Designing a minibinder for a Swt1-like HEPN domain-containing protein

How can a small helical protein grip a surface crowded with charge? The site on this target, a Swt1-like HEPN domain-containing protein, mixes flexible arginines with acidic and hydrophobic side chains, and a binder must repay the cost of stripping water from any charge it covers.

Target sequence: MQNKIKLFAMSNQMTERALDYFERETKIDLGREIESSAEDKDNQYYPQFQHNIRVEAKEMALHYEIFYCLEVSIRNIVKEKLRSELGESWWDVSDIPENIKKNVKDNIQREIDSAFTQRSDDELDYTTFGELGEIVRKNWERFGDIFNSQKGFNRVMNNLNLLRGPIAHCSPLAEDEVVRLRLTLRDWFRLME

Starting binder, 63 residues: MTFSEALREAMDEAGADDEDEYFQGFMELIRRTAAENGPISEEELEEMMDAYQEYLDEEDEAN

A model of the two together, with the target as the first chain:
């Protein structure tokens, strides 16, 4: 009976079931608390992937970290600038093209209709990079004290848009794509100097 | 010849007209440099990227 409780867990419950099983099967220490060793268990399975795939995954993880920091930082700065100048109604009162507002509304509605958890309370997070760039261009007077070059900002957005495909599809970045990412990182910080 | 000088010469010869053409020329010069001189160090690559960015800044101001 008791050992049957360990019989399986779906992905989310496997860790909790493993902890329950560990406590019942291996609680033989002299009164010490049982601590999770999920890291050790993951180390059991991860090495079963082919080595070349794991090497690529580690490299792509570093690239993803940079890409993620760039995208989130860009969106946050744009949101904070517009919110600080226009208040909590900034999405409605800023100079945003009507087709972009419509696309965002449609995207939010598709999440609702599909019963997905909504990703964000902020409409800006439902824009594409192209739409985000257009919003910034239409409101450039508000960003000119933050970003020193409109062409530089457009270059950052264009390069991130190009890199989104390989990263999203788990395709290793090519040599030129790695250079694009590194240039984009440098351009971003140079924009704000 | 420095990389910055080689970059300007290569871009002038190619007559590159837009950012994608500029970037493709930059990558070709990187690949050619590695083929001729061996692997490019991280410090060398950073210098090459600096030179490329300076070139782009000059082209942006000229246009």
């Amino acid at each position: 009976m008791q050992n049957k409780i360990k019989l399986f867990a779906m992905s989310n419950q496997m860790t909790e079931r493993a902890l329950d099983y560990f406590e019942r099967e291996t609680k033989i220490d002299l009164g010490r608390e049982i601590e999770s060793s999920a890291e050790d268990k993951d180390n059991q399975y991860y090495p079963q992937f082919q080595h070349n795939i794991r090497v690529e995954a580690k490299e792509m993880a570093l690239h993803y970290e940079i890409f993620y920091c760039l995208e989130v930082s860009i969106r946050n700065i744009v949101k904070e600038k517009l919110r600080s100048e226009l208040g909590e109604s900034w999405w409605d009162v800023s100079d945003i093209p009507e087709n972009i507002k419509k696309n965002v509304k449609d995207n939010i509605q598709r999440e609702i209709d599909s019963a997905f958890t909504q990703r964000s309370d902020d409409e800006l997070d439902y824009t594409t990079f192209g739409e985000l760039g257009e919003i910034v261009r239409k409101n450039w007077e508000r960003f000119g004290d933050i970003f020193n070059s409109q062409k530089g900002f457009n270059r950052v957005m264009n390069n991130l848009n190009l890199l989104r495909g390989p990263i999203a599809h788990c395709s290793p970045l090519a040599e030129d794509e790695v250079v694009r990412l590194r240039l984009t990182l440098r351009d971003w910080f140079r924009l704000m100097e | 010849m420095t990389f910055s000088e080689a970059l300007r010469e290569a871009m002038d010869e190619a007559g590159a007209d837009d950012e994608d053409e500029y970037f493709q020329g930059f990558m070709e010069l990187i690949r050619r440099t590695a083929a001729e001189n061996g692997p490019i160090s991280e410090e060398e690559l950073e210098e090459m990227m600096d030179a490329y960015q300076e070139y782009l800044d000059e082209e942006d101001e000229a246009n």

All structures and effects on binding described here are computed, not measured. Each variant changes the working design, meaning the best binder so far, and its changes carry forward only if predicted binding improves.

1. Problem: Binder Asp20, in helix 2, forms a salt bridge with target Arg180. What does changing aspartate 20 to glutamate do to binding? Solution: It greatly strengthens predicted binding, and this becomes the working design. Glu20 keeps the bridge, and its extra length may let the pair meet more comfortably. Binder Asp60 gains a backbone hydrogen bond with target Lys151, while binder Glu46 loses one with target Arg186 and binder Phe23 leaves target Val179.

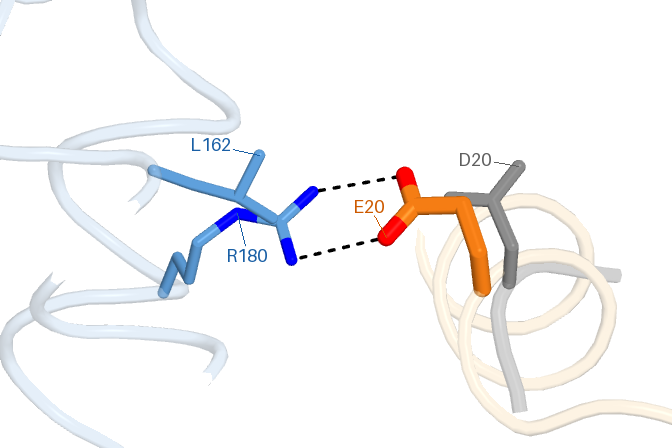
Aspartate 20 to glutamate, with the old side chain gray, the new one orange, and target Leu162 and Arg180 blue. These views use one predicted model apiece and draw its polar contacts as dashes; the text counts only contacts that most of the models share.

2. Problem: Binder Glu19 lies against target Arg155 in a salt bridge, while Glu21 has no lasting partner. Change glutamate 19 to aspartate and glutamate 21 to glutamine: which binds more tightly, variant or working design? Solution: The variant is predicted to, and both changes carry forward. Asp19 keeps the same interactions and Gln21 stays free, so the contacts do not explain the gain.

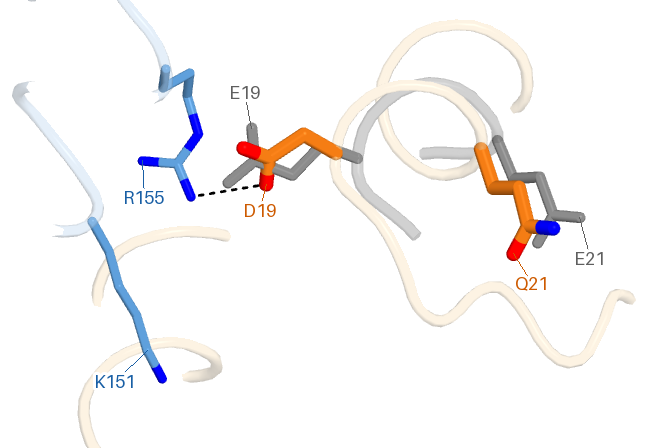
Glutamate 19 to aspartate and glutamate 21 to glutamine, with target Lys151 and Arg155.

3. Problem: Binder Asp19 pairs with target Arg155, and Asp50, in helix 3, with target Arg186. Should changing aspartate 19 to threonine and aspartate 50 to alanine make binding worse? Solution: Yes, it is predicted to be much worse. Thr19 still rests on Arg155 and Ala50 grazes Arg186, but both salt bridges vanish. Lost charge pairing is the likely cause, though each change's share is unknown.

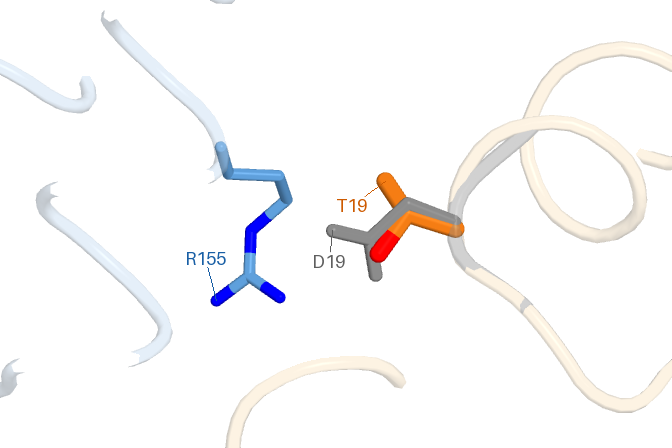
Aspartate 19 to threonine, with target Arg155.

4. Problem: Binder Leu45 only brushes target Arg182, and Asp57 pairs with target Arg190. Is changing leucine 45 to tyrosine and aspartate 57 to glutamate bad news? Solution: Yes, predicted binding suffers badly. Tyr45 skims target Glu175, Val179, Arg182 and Arg186, Glu57 keeps the bridge, and binder Gln53 stops packing against Arg186. A poorly accommodated hydroxyl or the longer acid could be responsible.

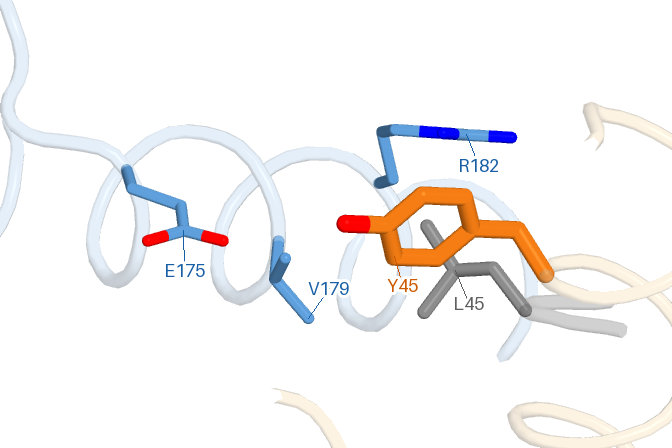
Leucine 45 to tyrosine, with target Glu175, Val179 and Arg182.

5. Problem: Binder Gln53 nestles among target Leu183, Arg186 and Arg190, hydrogen bonding to Arg186 and Asp187. How does glutamine 53 to isoleucine rank against the working design? Solution: The working design is predicted to bind far more strongly. Ile53 touches Leu183, Asp187 and Arg190, but the binder shifts and its Asp19 loses the bridge to target Arg155. The amide's hydrogen bonds, which isoleucine cannot supply, probably hold the binder in register.

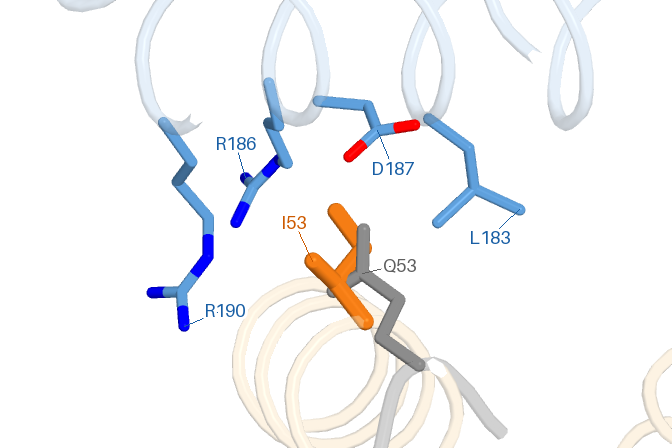
Glutamine 53 to isoleucine, with target Leu183, Arg186, Asp187 and Arg190.

6. Problem: Binder Met27 rests on target Asp176 and Val179, and Glu42 pairs with target Arg182. What does changing methionine 27 to leucine and glutamate 42 to isoleucine do? Solution: It sharply weakens predicted binding. Leu27 keeps the same neighbours, Ile42 has no stable contact, and binder Phe23 trades Asp176 for Val179. The lost bridge is a plausible cause, but this variant does not isolate it.

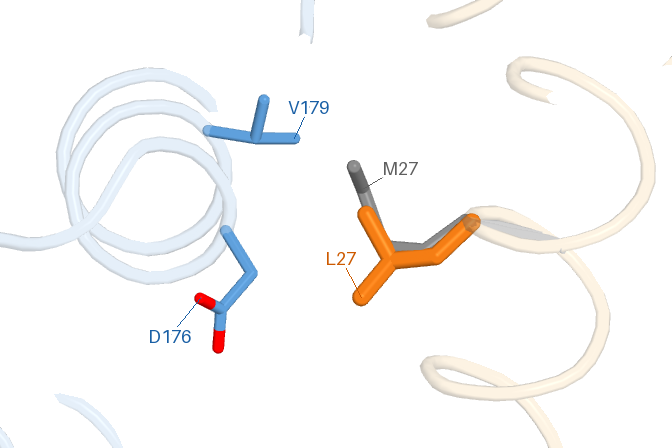
Methionine 27 to leucine, with target Asp176 and Val179 and the old binder overlaid on the new pose.

7. Problem: Binder Asp19 bridges to target Arg155, and Leu45 grazes target Arg182. Change aspartate 19 to glutamine and leucine 45 to glutamine: which design binds more tightly? Solution: The working design, by a wide predicted margin. The variant cannot be placed reliably on the target, so its contacts are unknown. Removing a charge or making a hydrophobic position polar might each contribute.

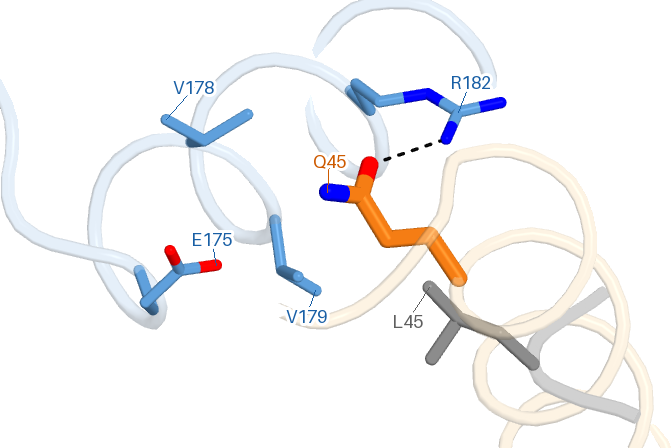
Leucine 45 to glutamine, with target Glu175, Val178, Val179 and Arg182.

8. Problem: Binder Glu46, in helix 3, forms salt bridges with target Arg182 and Arg186. Should changing glutamate 46 to glutamine make binding worse? Solution: No, predicted binding is about the same, and Glu46 stays. Gln46 makes only glancing contact with those arginines. Perhaps binder Glu42 and Asp50 already satisfy them.

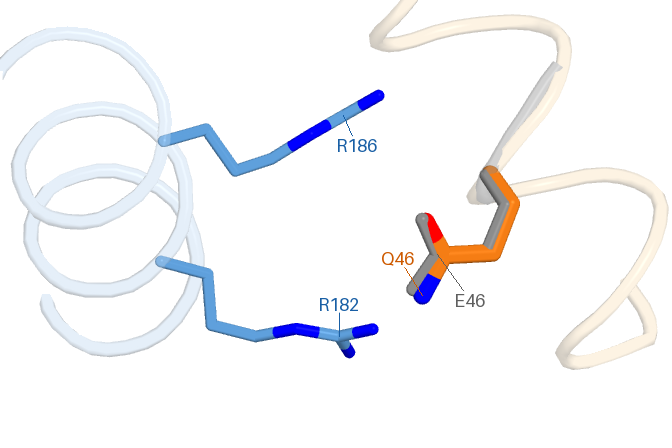
Glutamate 46 to glutamine, with target Arg182 and Arg186.

9. Problem: Binder Met49 lies across target Arg182, Leu183 and Arg186, and Asp57 pairs with target Arg190. Is changing methionine 49 to glutamate and aspartate 57 to proline bad news? Solution: Yes, predicted binding falls steeply, and no dependable bound arrangement emerges. Glutamate may bury a charge against Leu183, while proline removes an acid and may distort helix 3. Either could be enough.

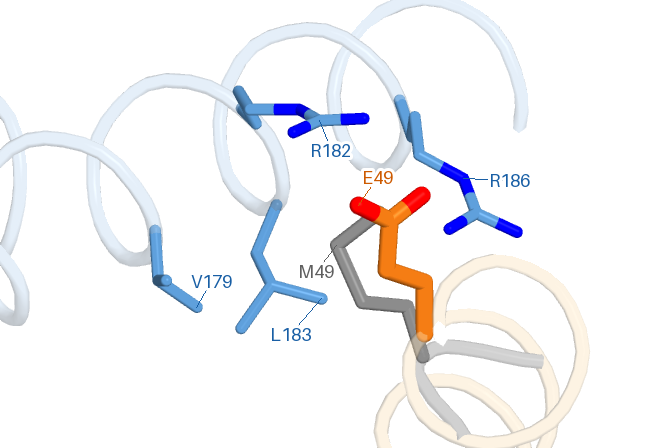
Methionine 49 to glutamate, overlaid on the earlier pose, with target Val179, Arg182, Leu183 and Arg186.

10. Problem: Binder Gly25, in helix 2, has no lasting contact with the target. How does glycine 25 to valine rank against the working design? Solution: The variant is predicted to bind more strongly and becomes the working design. Val25 also stays off the target, but binder Ile30 now meets target Phe8, and binder Arg31 and Ala34 meet target Leu7. The effect seems indirect: replacing flexible glycine may steady the helix or improve the binder's own packing.

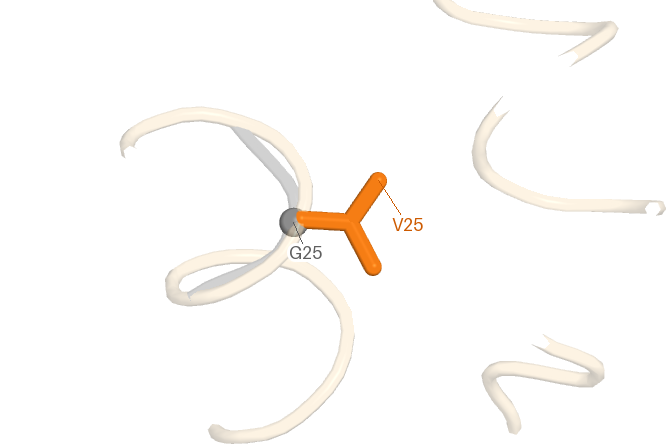
Glycine 25 to valine, with the old binder overlaid on the new pose and no target residue near enough to draw.

11. Problem: Binder Phe23 covers target Asp176, Arg180 and Leu183, and Glu42 pairs with target Arg182. What does changing phenylalanine 23 to isoleucine and glutamate 42 to arginine do? Solution: It greatly weakens predicted binding. Ile23 reaches only Arg180, Arg42 finds no steady partner, and contacts rearrange along helix 2. Both the missing ring and a positive charge near Arg182 could hurt.

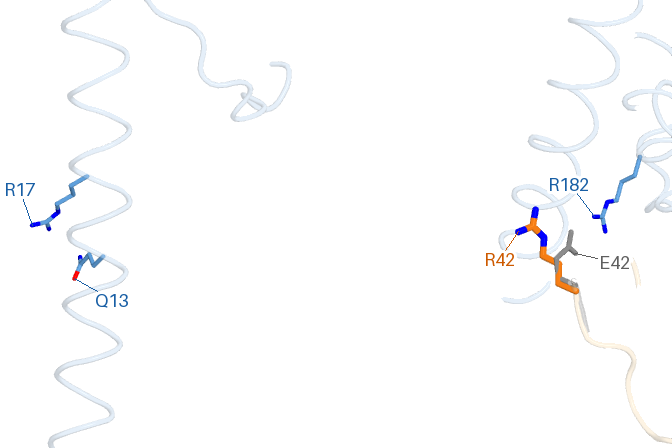
Glutamate 42 to arginine, with target Gln13, Arg17 and Arg182.

12. Problem: Binder Gln21 and Glu59 have no regular target partners. Change glutamine 21 to glutamate and glutamate 59 to valine: which design binds more tightly? Solution: Neither; the predictions look equivalent, and the working design stands. Both new residues remain off the interface. This hints that Asp19 drove the gain in variant 2, although the accompanying change leaves doubt.

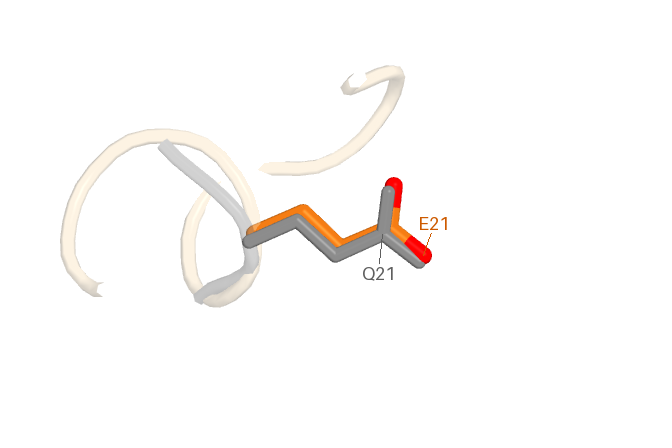
Glutamine 21 to glutamate, with no target residue near enough to draw.

13. Problem: Binder Leu45 now rests against Phe8 in a target loop. Should changing leucine 45 to phenylalanine make binding worse? Solution: No, predicted binding holds steady, and Leu45 stays. Phe45 reaches target Phe8, Val179 and Arg182, and binder Phe23 gains Val179, but binder Ile30 loses Phe8. These effects may cancel. Since a ring is tolerated here, bulk alone seems a poor explanation for variant 4.

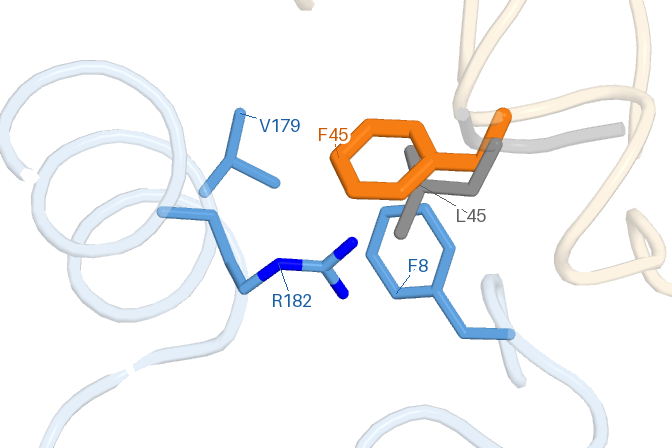
Leucine 45 to phenylalanine, with target Phe8, Val179 and Arg182.

14. Problem: Binder Glu42, early in helix 3, bridges to target Arg182. Is changing glutamate 42 to leucine bad news? Solution: Yes, predicted binding suffers. Leu42 settles against target Met10 instead. Binder Arg31 gains a bridge to target Glu175, but helix 2 lets go of target Leu7 and Phe8. The new contacts apparently cannot replace an acid facing Arg182, consistent with variants 6 and 11.

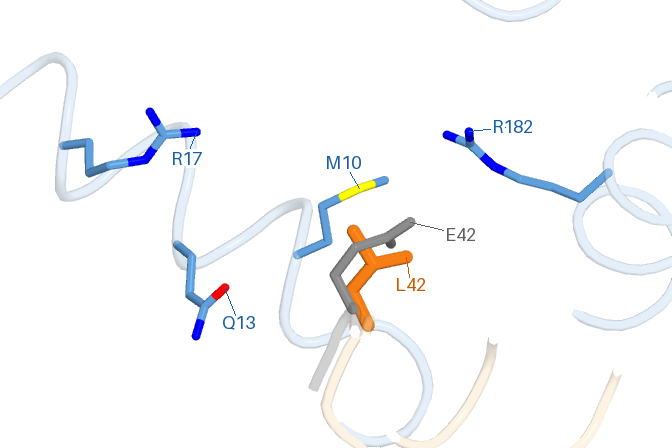
Glutamate 42 to leucine, with target Met10, Gln13, Arg17 and Arg182.

15. Problem: Binder Met49 packs against target Arg182, Leu183 and Arg186. How does methionine 49 to isoleucine rank against the working design? Solution: The working design is predicted to bind more strongly. Ile49 keeps those neighbours, but binder Gln53 no longer packs against Leu183 or Arg186. A shorter, branched side chain probably fits less well than pliable methionine.

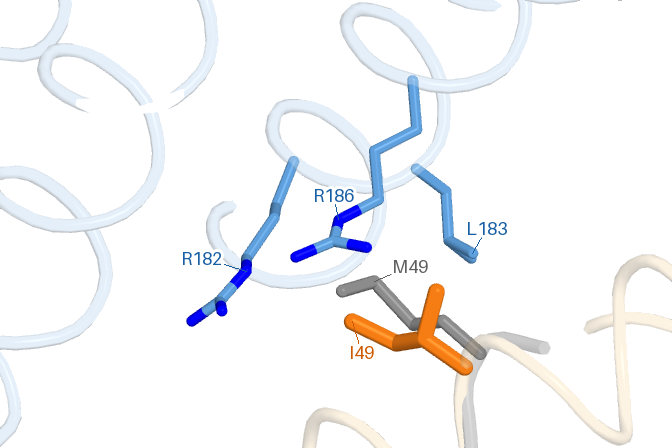
Methionine 49 to isoleucine, with target Arg182, Leu183 and Arg186.

16. Problem: Binder Glu20 pairs with target Arg180. What does changing glutamate 20 to glutamine do? Solution: Nothing notable; predicted binding holds, and Glu20 stays. Gln20 hydrogen bonds to Arg180, which, alongside variant 1, suggests that reach matters more than charge here. Helix 2 also loses its contacts with target Leu7 and Phe8, so those may not explain the gain in variant 10.

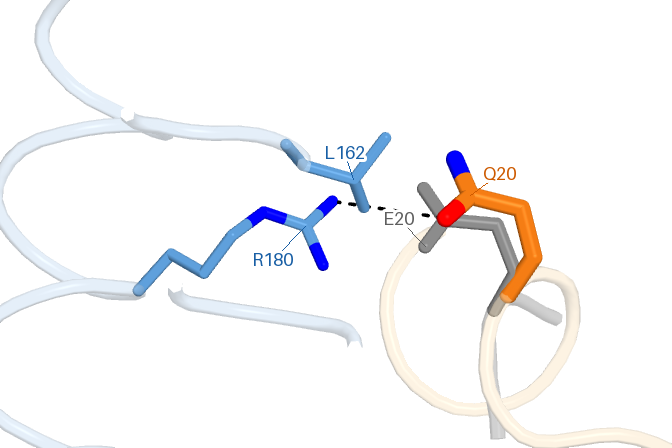
Glutamate 20 to glutamine, with target Leu162 and Arg180.

The best design overall is variant 10, predicted to bind far better than the start, with a confidently modelled interface. It carries glutamate 19 to aspartate, aspartate 20 to glutamate, glutamate 21 to glutamine and glycine 25 to valine.

Final binder: MTFSEALREAMDEAGADDDEQYFQVFMELIRRTAAENGPISEEELEEMMDAYQEYLDEEDEAN

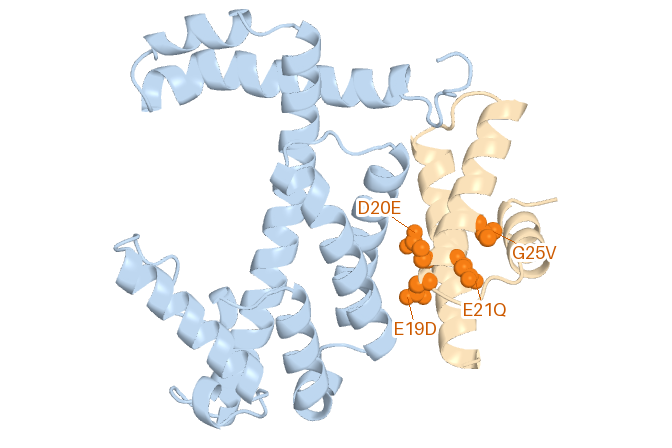
The final complex, with the target pale blue, the binder pale orange and side chains that differ from the start as orange spheres.

For this target, the predictions favor a packed centre around its Leu183, ringed by acids that meet its arginines. In the centre they favor flexible methionine at binder position 49, hydrogen-bonding glutamine at 53 and probably an aromatic ring at 23. Around it they favor an acid at 42 for target Arg182, and a polar side chain of glutamate's length at 20 for target Arg180. Binder acids at 19, 50 and 57, facing target Arg155, Arg186 and Arg190 respectively, also look worth keeping, though that evidence comes from paired changes. Binder position 45 accepts leucine or phenylalanine beside target Phe8, position 46 need not be charged, and valine is favored over glycine at 25, away from the interface. The predictions argue against isoleucine at 49 or 53, against giving up the acid at 42 and, less certainly, against polar groups at 45, a charge at 49 or proline within helix 3.